# Swapping residues in an antibody against an Lrp/AsnC family regulator

The target is an Lrp/AsnC family transcriptional regulator from Halobacteriales.

Target sequence: MVRAFIMTRVETGHAEGVLAEVSGFERVTEAKVVAGDFDLVVEAEGEEVYDVLHSASNAIRGLTHVVDTKTYVCLE

Starting antibody Fv, numbered sequentially along each chain: VH: EVKLVESGGGLVKPGGSLKLSCAASGFAFAYYRMSWVRQTADKRLEWVASISTEGKTYYSGSVKGRFTISRDIARNILYLQMSSLRSEDTAMYYCARVKGAKGGLDYWGQGTLVTVSA VL: DVVVTQTPLSLPVSLGDQASISCRSSQSLLSSSGYNYLEWYLQKPGQSPKLLIYKASNRDSGVPDRFSGSGSGTDFTLKISRVEAEDLGVYYCFQSYSDVQTFGGGTKLEIK

Predicted starting complex, target first:
Amino acid sequence: MVRAFIMTRVETGHAEGVLAEVSGFERVTEAKVVAGDFDLVVEAEGEEVYDVLHSASNAIRGLTHVVDTKTYVCLE
Amino acid sequence: EVKLVESGGGLVKPGGSLKLSCAASGFAFAYYRMSWVRQTADKRLEWVASISTEGKTYYSGSVKGRFTISRDIARNILYLQMSSLRSEDTAMYYCARVKGAKGGLDYWGQGTLVTVSA
Amino acid sequence: DVVVTQTPLSLPVSLGDQASISCRSSQSLLSSSGYNYLEWYLQKPGQSPKLLIYKASNRDSGVPDRFSGSGSGTDFTLKISRVEAEDLGVYYCFQSYSDVQTFGGGTKLEIK
């Protein structure tokens, strides 16, 4: 089981809408609006790194109003 | 609005085949795990099959080898191909969306009835 | 296969009562990420099942706060603090931990 955190930057005023979309994706286990340099923290998991990158990180990155993502794959 | 509409149910003889469809709308179909769940006349629920975002398939022991779950992402359709049907396959068949990673079935269709009878 | 066992099978109540339904799993449903993959569903007469609780304790959107889920590992409980007429129907627990998923046998909540 591979875990990752995907830090997501969202266009001003769109954090709640993006949160709602992301929270339903199969590889997303949790998502929260946060304060700081990013607007969302998204937790993801999959059997392989490909699952997380393809079905969570890239899926989020392709959403309307998502400006940027940074993905941190957990080593443990 | 999320919507799931099953079709393709009907009466079929034992040993026969039937293909169910589920038309999906209102969500990013490609990024959700999808499931088929059936309910027998005694109100018991049985998970039948699931298909992951990456196209990996999972089956209950009672249907493995006889049923095939598949999807057409471009058309937003989930399928269940049923073969070698038996009387115990008689049930209402629901299409359901899986919420998140190994989450609950948060949207269900209205179901399509399959009756297997001689 | 993971077996989930519900008790009771039938639960007669008066409106306003507290109701409690148990679900026990043949193996732990607690993931390495700390989530319990157990759900609760309600099926009202003539309707499709509806999700109430996911990951053992989280209410789905629109579910009244009189519904609460608790438990971890193998023992789980659904509680209804004050039963209303709209709560009547059959309740199912469901484990989504395993690749082969399973429902409990159901608990019919009905008026005495």

All structures and outcomes here are computed predictions, with no experimental confirmation.

## Heavy S52W

Carrying heavy S52W, the binder is predicted to bind the target less readily than the starting design. The small serine in CDR-H2 only grazes target E26 and R27. With tryptophan there, the complex cannot be modelled reliably, so there are no new contacts to inspect. The large ring may simply lack room. The starting design remains the running best.

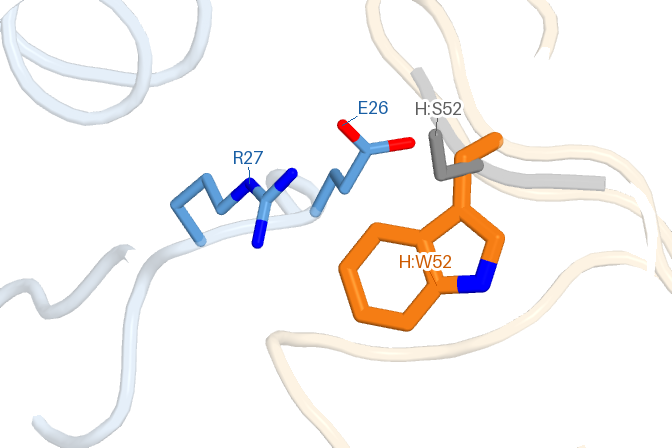
Heavy S52W, with the old side chain in gray, the new one in orange, and target E26 and R27 in blue. In every panel, a dashed line is a polar contact in that particular model; the text goes by what most predictions agree on, which may be fewer bonds.

## Heavy K99H

Heavy K99H gives far stronger predicted binding than the running best. The lysine in CDR-H3 makes only glancing contact with target G24, whereas histidine rests against target S23 and G24 and hydrogen bonds to the S23 backbone. Nearby, heavy A101 gains contact with target S23 and trades its backbone hydrogen bond with E26 for one with S23.

Serine and glycine leave the target's backbone accessible, which plausibly suits a compact, polar ring better than a long, flexible chain. The swap is carried forward.

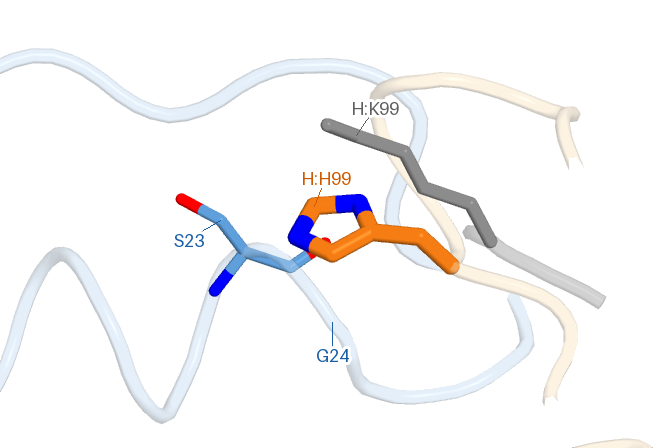
Heavy K99H beside target S23 and G24.

## Light Y35N

Relative to the running best, light Y35N is predicted to bind worse. In the current complex, this CDR-L1 tyrosine hydrogen bonds to target E43. Asparagine makes no consistent contact with the target, and neighbouring light S33 loses its hydrogen bond to target E45. An amide can donate a hydrogen bond too, but this one is probably too short to reach. Tyrosine stays.

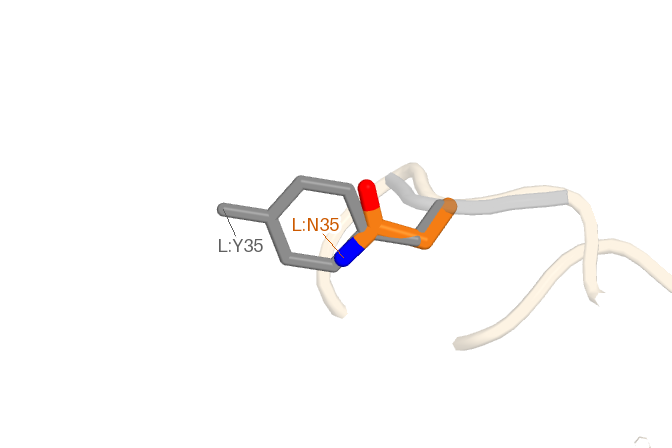
Light Y35N, with the old binder laid onto the new pose and no target residue near enough to draw.

## Heavy A101P

With heavy A101P, the binder is expected to bind about as tightly as the running best. The alanine in CDR-H3 forms backbone hydrogen bonds with target S23 and V28. Proline, which has no backbone NH to donate, loses these bonds but lies against target S23, G24, V28 and T29. Contacts elsewhere shift in both directions. The broader fit may offset the lost bonds, and the swap is not kept.

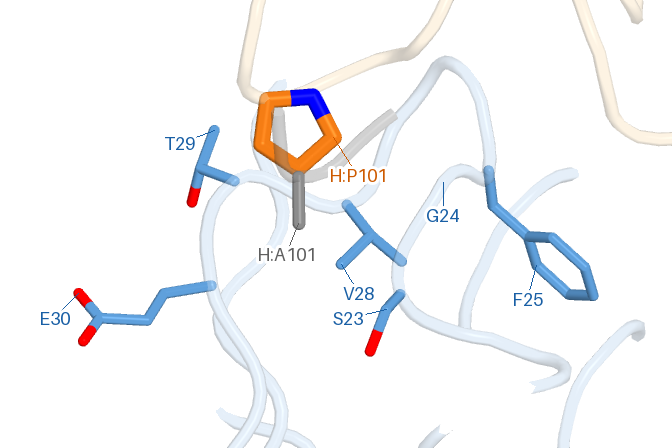
Heavy A101P among target S23, G24, F25, V28, T29 and E30.

## Heavy A101V

Upon heavy A101V, the complex is predicted to form more readily. Valine preserves alanine's backbone hydrogen bonds with target S23 and V28, while its branched side chain extends the contact from S23 to V28, T29 and E30. The comparison with proline suggests that added surface pays off here when the backbone bonds survive. This variant, which also carries heavy K99H, becomes the running best.

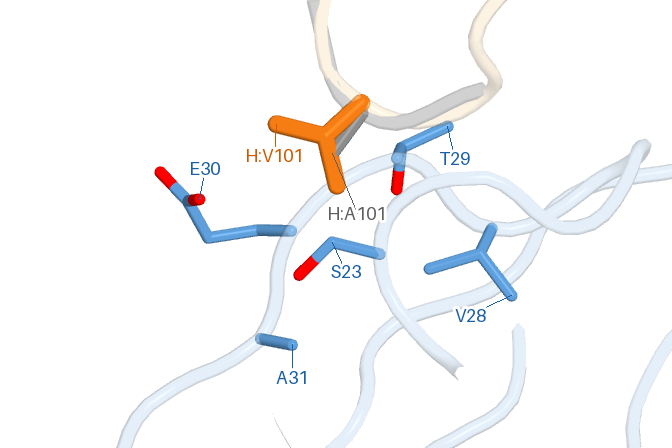
Heavy A101V with target S23, V28, T29, E30 and A31.

## Heavy R33K + light S33R

With heavy R33K + light S33R in place, the modelled binder now binds the target more readily. In CDR-H1, lysine still touches target E26, giving up arginine's salt bridge to it but also its close approach to the like-charged target R27. In CDR-L1, arginine replaces serine's hydrogen bond to target E45 with salt bridges to E43 and E45, although it comes near the positive target R3. Among other shifts, light Y35 loses its hydrogen bond to target E43.

Relieved repulsion, new charge pairing or both could account for the gain, so neither swap takes the credit alone. Both join the running best.

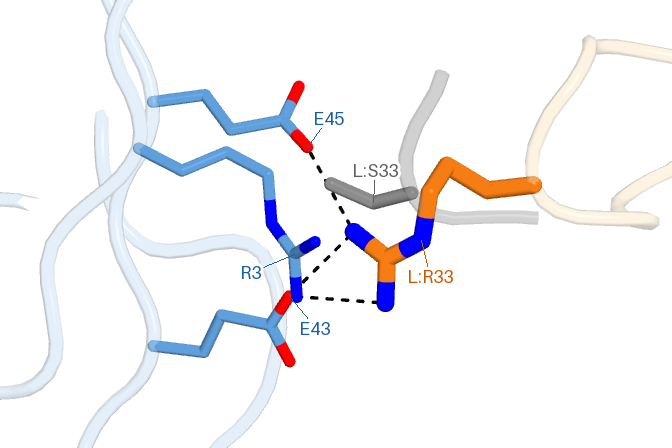
Light S33R with target R3, E43 and E45.

## Heavy T53S

Against the running best, heavy T53S is roughly equivalent in predicted binding. Both residues carry a hydroxyl, and serine keeps this CDR-H2 position's hydrogen bonds to target E26. Where threonine leans on target S55, serine hydrogen bonds to it. The extra methyl group therefore seems dispensable, but removing it brings no clear gain, and threonine stays.

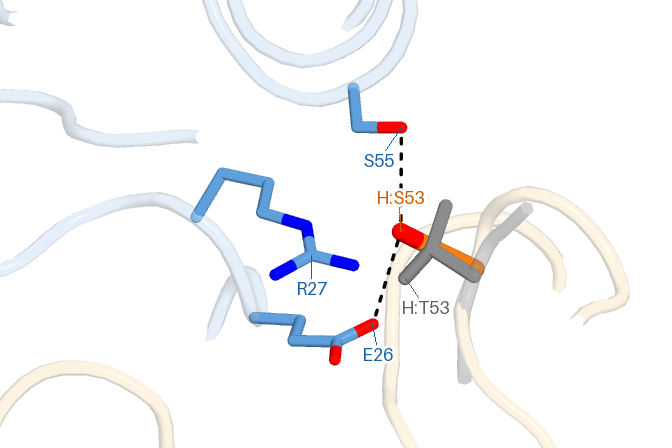
Heavy T53S near target E26, R27 and S55.

## Heavy V101F

Relative to the running best, heavy V101F is predicted to bind far worse. Phenylalanine keeps valine's contacts with target S23 and E30, but loses the backbone hydrogen bond with V28 and the close fit against V28 and T29. The ring is probably too bulky to let CDR-H3 settle against this strand, so a larger side chain ends up touching less. Valine is retained.

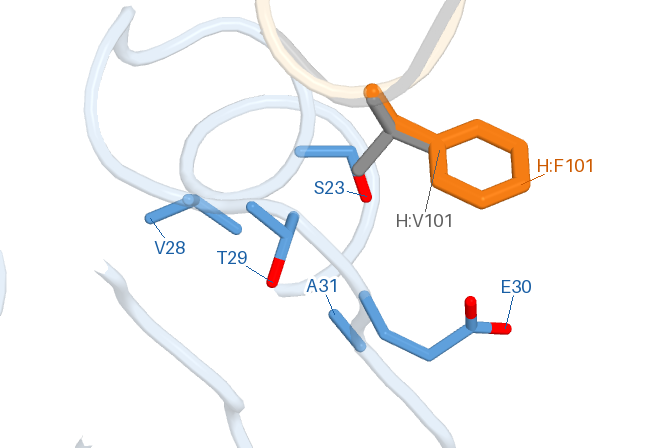
Heavy V101F with target S23, V28, T29, E30 and A31.

## Heavy Y31V

With heavy Y31V, the binder is expected to bind about as tightly as before. The CDR-H1 tyrosine lies against target F25, S55 and A59, and its backbone hydrogen bonds to that of target E26. Valine no longer reaches A59 but keeps the rest. A smaller hydrophobic group apparently does much of the ring's work. The running best is unchanged.

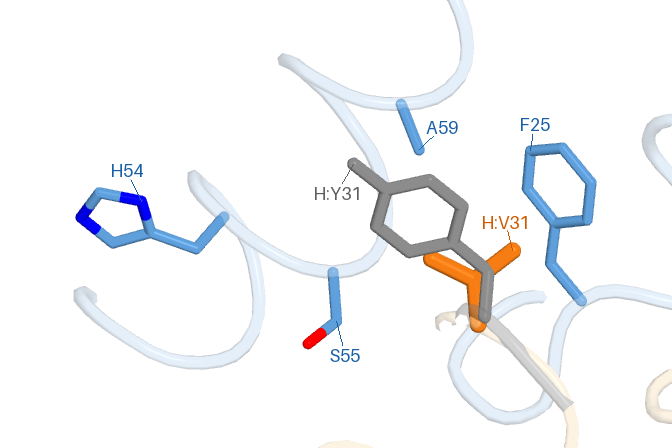
Heavy Y31V beside target F25, H54, S55 and A59.

## Heavy Y31N

After heavy Y31N, the complex is predicted to form less readily. Asparagine keeps the backbone bond with target E26 and the contact with F25, but loses tyrosine's contacts with S55 and A59. Since the similarly sized valine is tolerated, polarity is a likelier cause than size: an amide is a poor partner for the nonpolar ring of target F25. The swap is dropped.

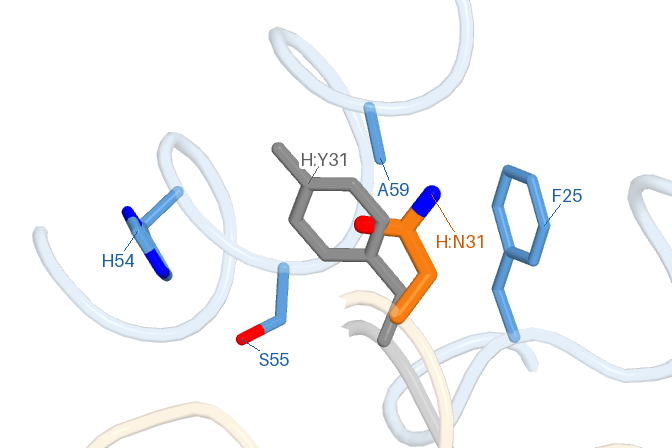
Heavy Y31N beside target F25, H54, S55 and A59.

## Heavy Y31I + heavy E54F

Carrying heavy Y31I + heavy E54F, the binder is predicted to bind far less readily. Isoleucine holds on to target F25 and the E26 backbone but misses S55 and A59. In CDR-H2, the glutamate forms a salt bridge with target R27 and a hydrogen bond to S55, despite lying near the acidic E26 and D51. Phenylalanine merely rests against target R27.

Losing those polar interactions is a plausible cause, but neither swap is tested alone, and valine's tolerance at heavy 31 does not clear isoleucine. Neither is kept.

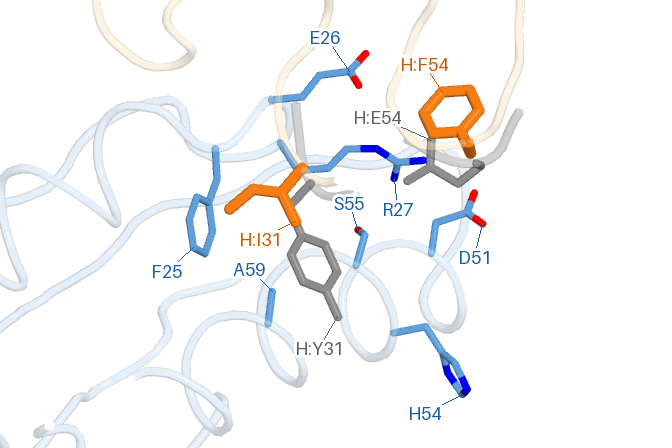
Heavy Y31I + heavy E54F with target residues including F25, E26, R27, D51 and S55.

## Heavy S52K + light Y35R

Heavy S52K + light Y35R gives weaker predicted binding than the running best. Both old residues only brush the target, heavy S52 at E26 and R27 and light Y35 at E30. The new lysine lies against target E26 without forming a salt bridge, while the new arginine does form one with target E43.

Meanwhile, heavy Y31 and T53 lose their fit against target S55, and heavy E54 its fit against target D51. Those losses may outweigh the local gains. The pair is set aside.

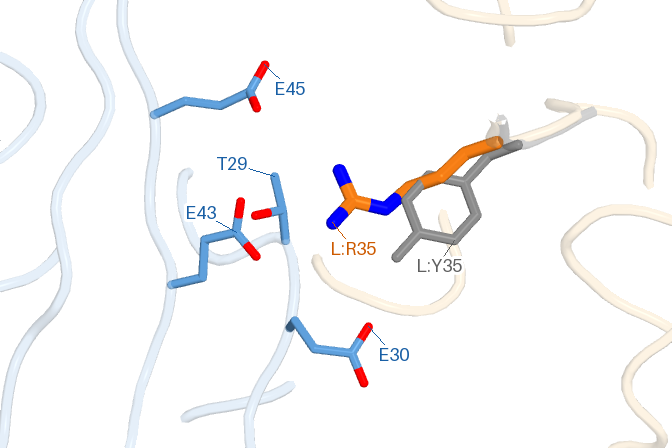
Light Y35R with target T29, E30, E43 and E45.

## Heavy S52A + heavy V101R

Relative to the running best, heavy S52A + heavy V101R is predicted to bind far worse. Alanine, like serine, scarcely meets target E26 and R27. Arginine keeps valine's backbone hydrogen bonds but no longer fits against target V28, and heavy H99 loses its bond to the target S23 backbone. This suggests that the long, charged side chain unsettles CDR-H3, though a cost from the alanine cannot be excluded. Both swaps are discarded.

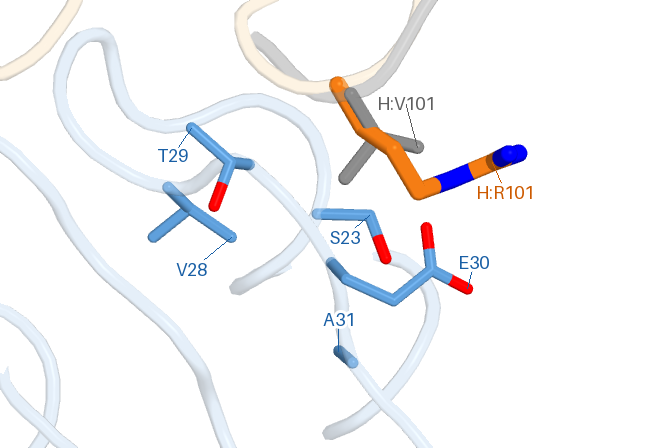
Heavy V101R with target S23, V28, T29, E30 and A31.

## Heavy A28E + heavy Y31D

With heavy A28E + heavy Y31D, the binder is expected to bind far less tightly. Heavy A28 skims target F25, and its replacement brings a negative charge close to target E21. Aspartate at heavy 31 keeps target F25 and the E26 backbone bond but, like asparagine, loses S55 and A59. Repulsion and a charge beside a hydrophobic ring could both contribute. Neither CDR-H1 swap is carried forward.

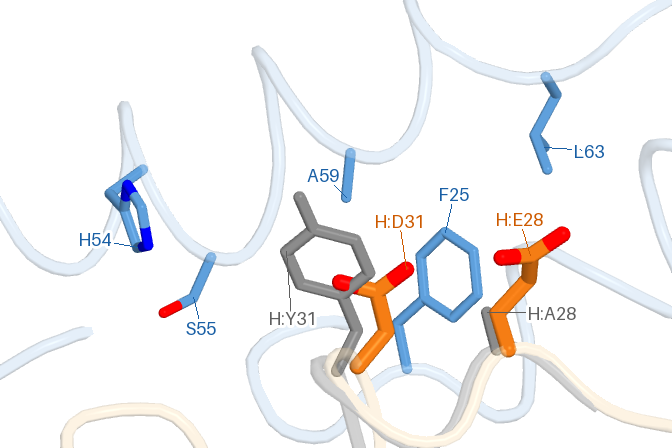
Heavy A28E + heavy Y31D with target F25, H54, S55, A59 and L63.

## Heavy K33D

Upon heavy K33D, the complex is predicted to form far less readily. Lysine sits against target E26, while the aspartate variant yields no dependable arrangement from which to read contacts. Both lysine and arginine are accommodated here, so repulsion between aspartate and target E26 is a reasonable inference. Lysine stays.

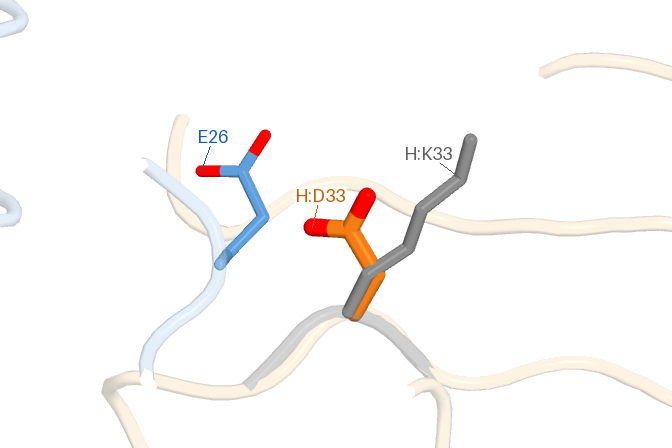
Heavy K33D next to target E26.

## Light Y35R

With light Y35R alone, the modelled binder binds the target about as before. Arginine exchanges tyrosine's faint contact with target E30 for a salt bridge to E43, while heavy Y31 loses contact with target S55. A new salt bridge need not bring a gain, perhaps because the charges must shed water to pair. The result also points to heavy S52K, alone or in combination, as the liability in the earlier pair. The swap is not kept.

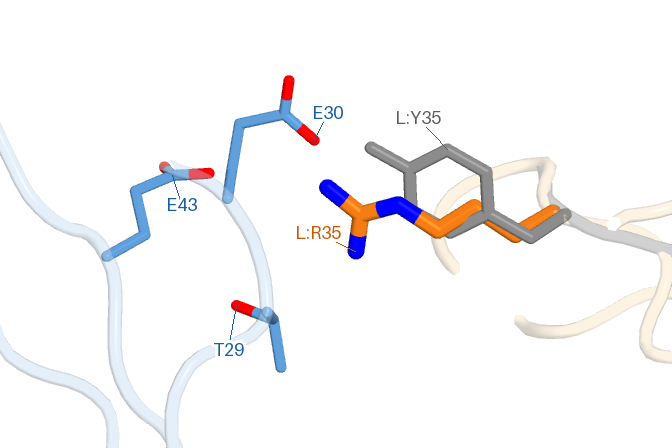
Light Y35R with target T29, E30 and E43.

## Light R33N

Against the running best, light R33N is about equivalent in predicted binding. Asparagine gives up the salt bridges to target E43 and E45, but touches and hydrogen bonds to E45 and removes the like-charge pairing with target R3. These changes may cancel. The salt bridges thus appear dispensable, a further reason not to credit the earlier paired gain to light S33R alone. Arginine stays.

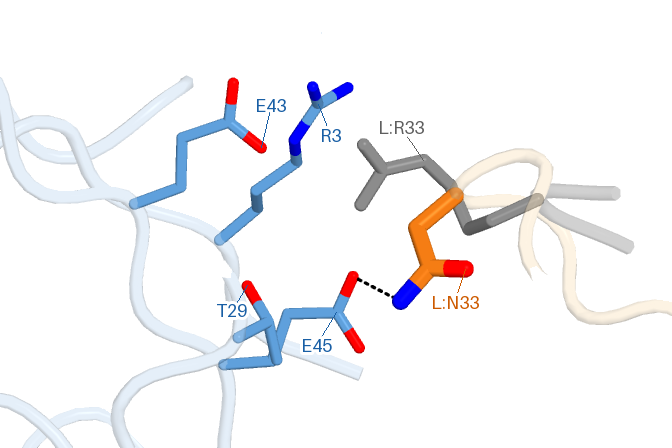
Light R33N with target R3, T29, E43 and E45.

## The overall best design

The overall best carries heavy R33K + heavy K99H + heavy A101V + light S33R. It is predicted to bind far better than the starting design, and its interface is modelled with confidence.

Final sequence: VH: EVKLVESGGGLVKPGGSLKLSCAASGFAFAYYKMSWVRQTADKRLEWVASISTEGKTYYSGSVKGRFTISRDIARNILYLQMSSLRSEDTAMYYCARVHGVKGGLDYWGQGTLVTVSA VL: DVVVTQTPLSLPVSLGDQASISCRSSQSLLSSRGYNYLEWYLQKPGQSPKLLIYKASNRDSGVPDRFSGSGSGTDFTLKISRVEAEDLGVYYCFQSYSDVQTFGGGTKLEIK

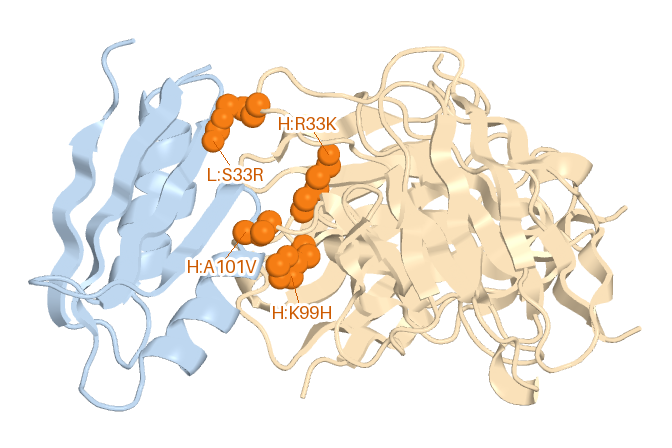
The whole final complex, with the target in pale blue, the binder in pale orange and the side chains that differ from the start as orange spheres.

## What this target wants from a binder

The predictions favor a CDR-H3 that follows the target's backbone between S23 and E30. Histidine at heavy 99 meets target S23 and G24, heavy G100 bonds to the G24 backbone, and valine at heavy 101 adds a compact hydrophobic surface while preserving backbone bonds to target S23 and V28.

Around this core, they favor a side chain with hydrophobic surface, such as tyrosine or valine, at heavy 31, which joins heavy Y32 against target F25. Target E26 suits a basic residue at heavy 33 and a small hydroxyl-bearing one at heavy 53. Heavy E54 and K56 pair with target R27 and E47, respectively, though neither is varied alone. Near target E43 and E45, the light chain allows some choice: arginine or asparagine at light 33, and a long side chain, tyrosine or arginine, at light 35.

The predictions disfavor bulk at heavy 52, phenylalanine and probably arginine at heavy 101, asparagine at heavy 31 or light 35, and aspartate at heavy 33. Paired swaps also caution against adding acidic residues elsewhere in CDR-H1 or replacing heavy E54 with a nonpolar ring.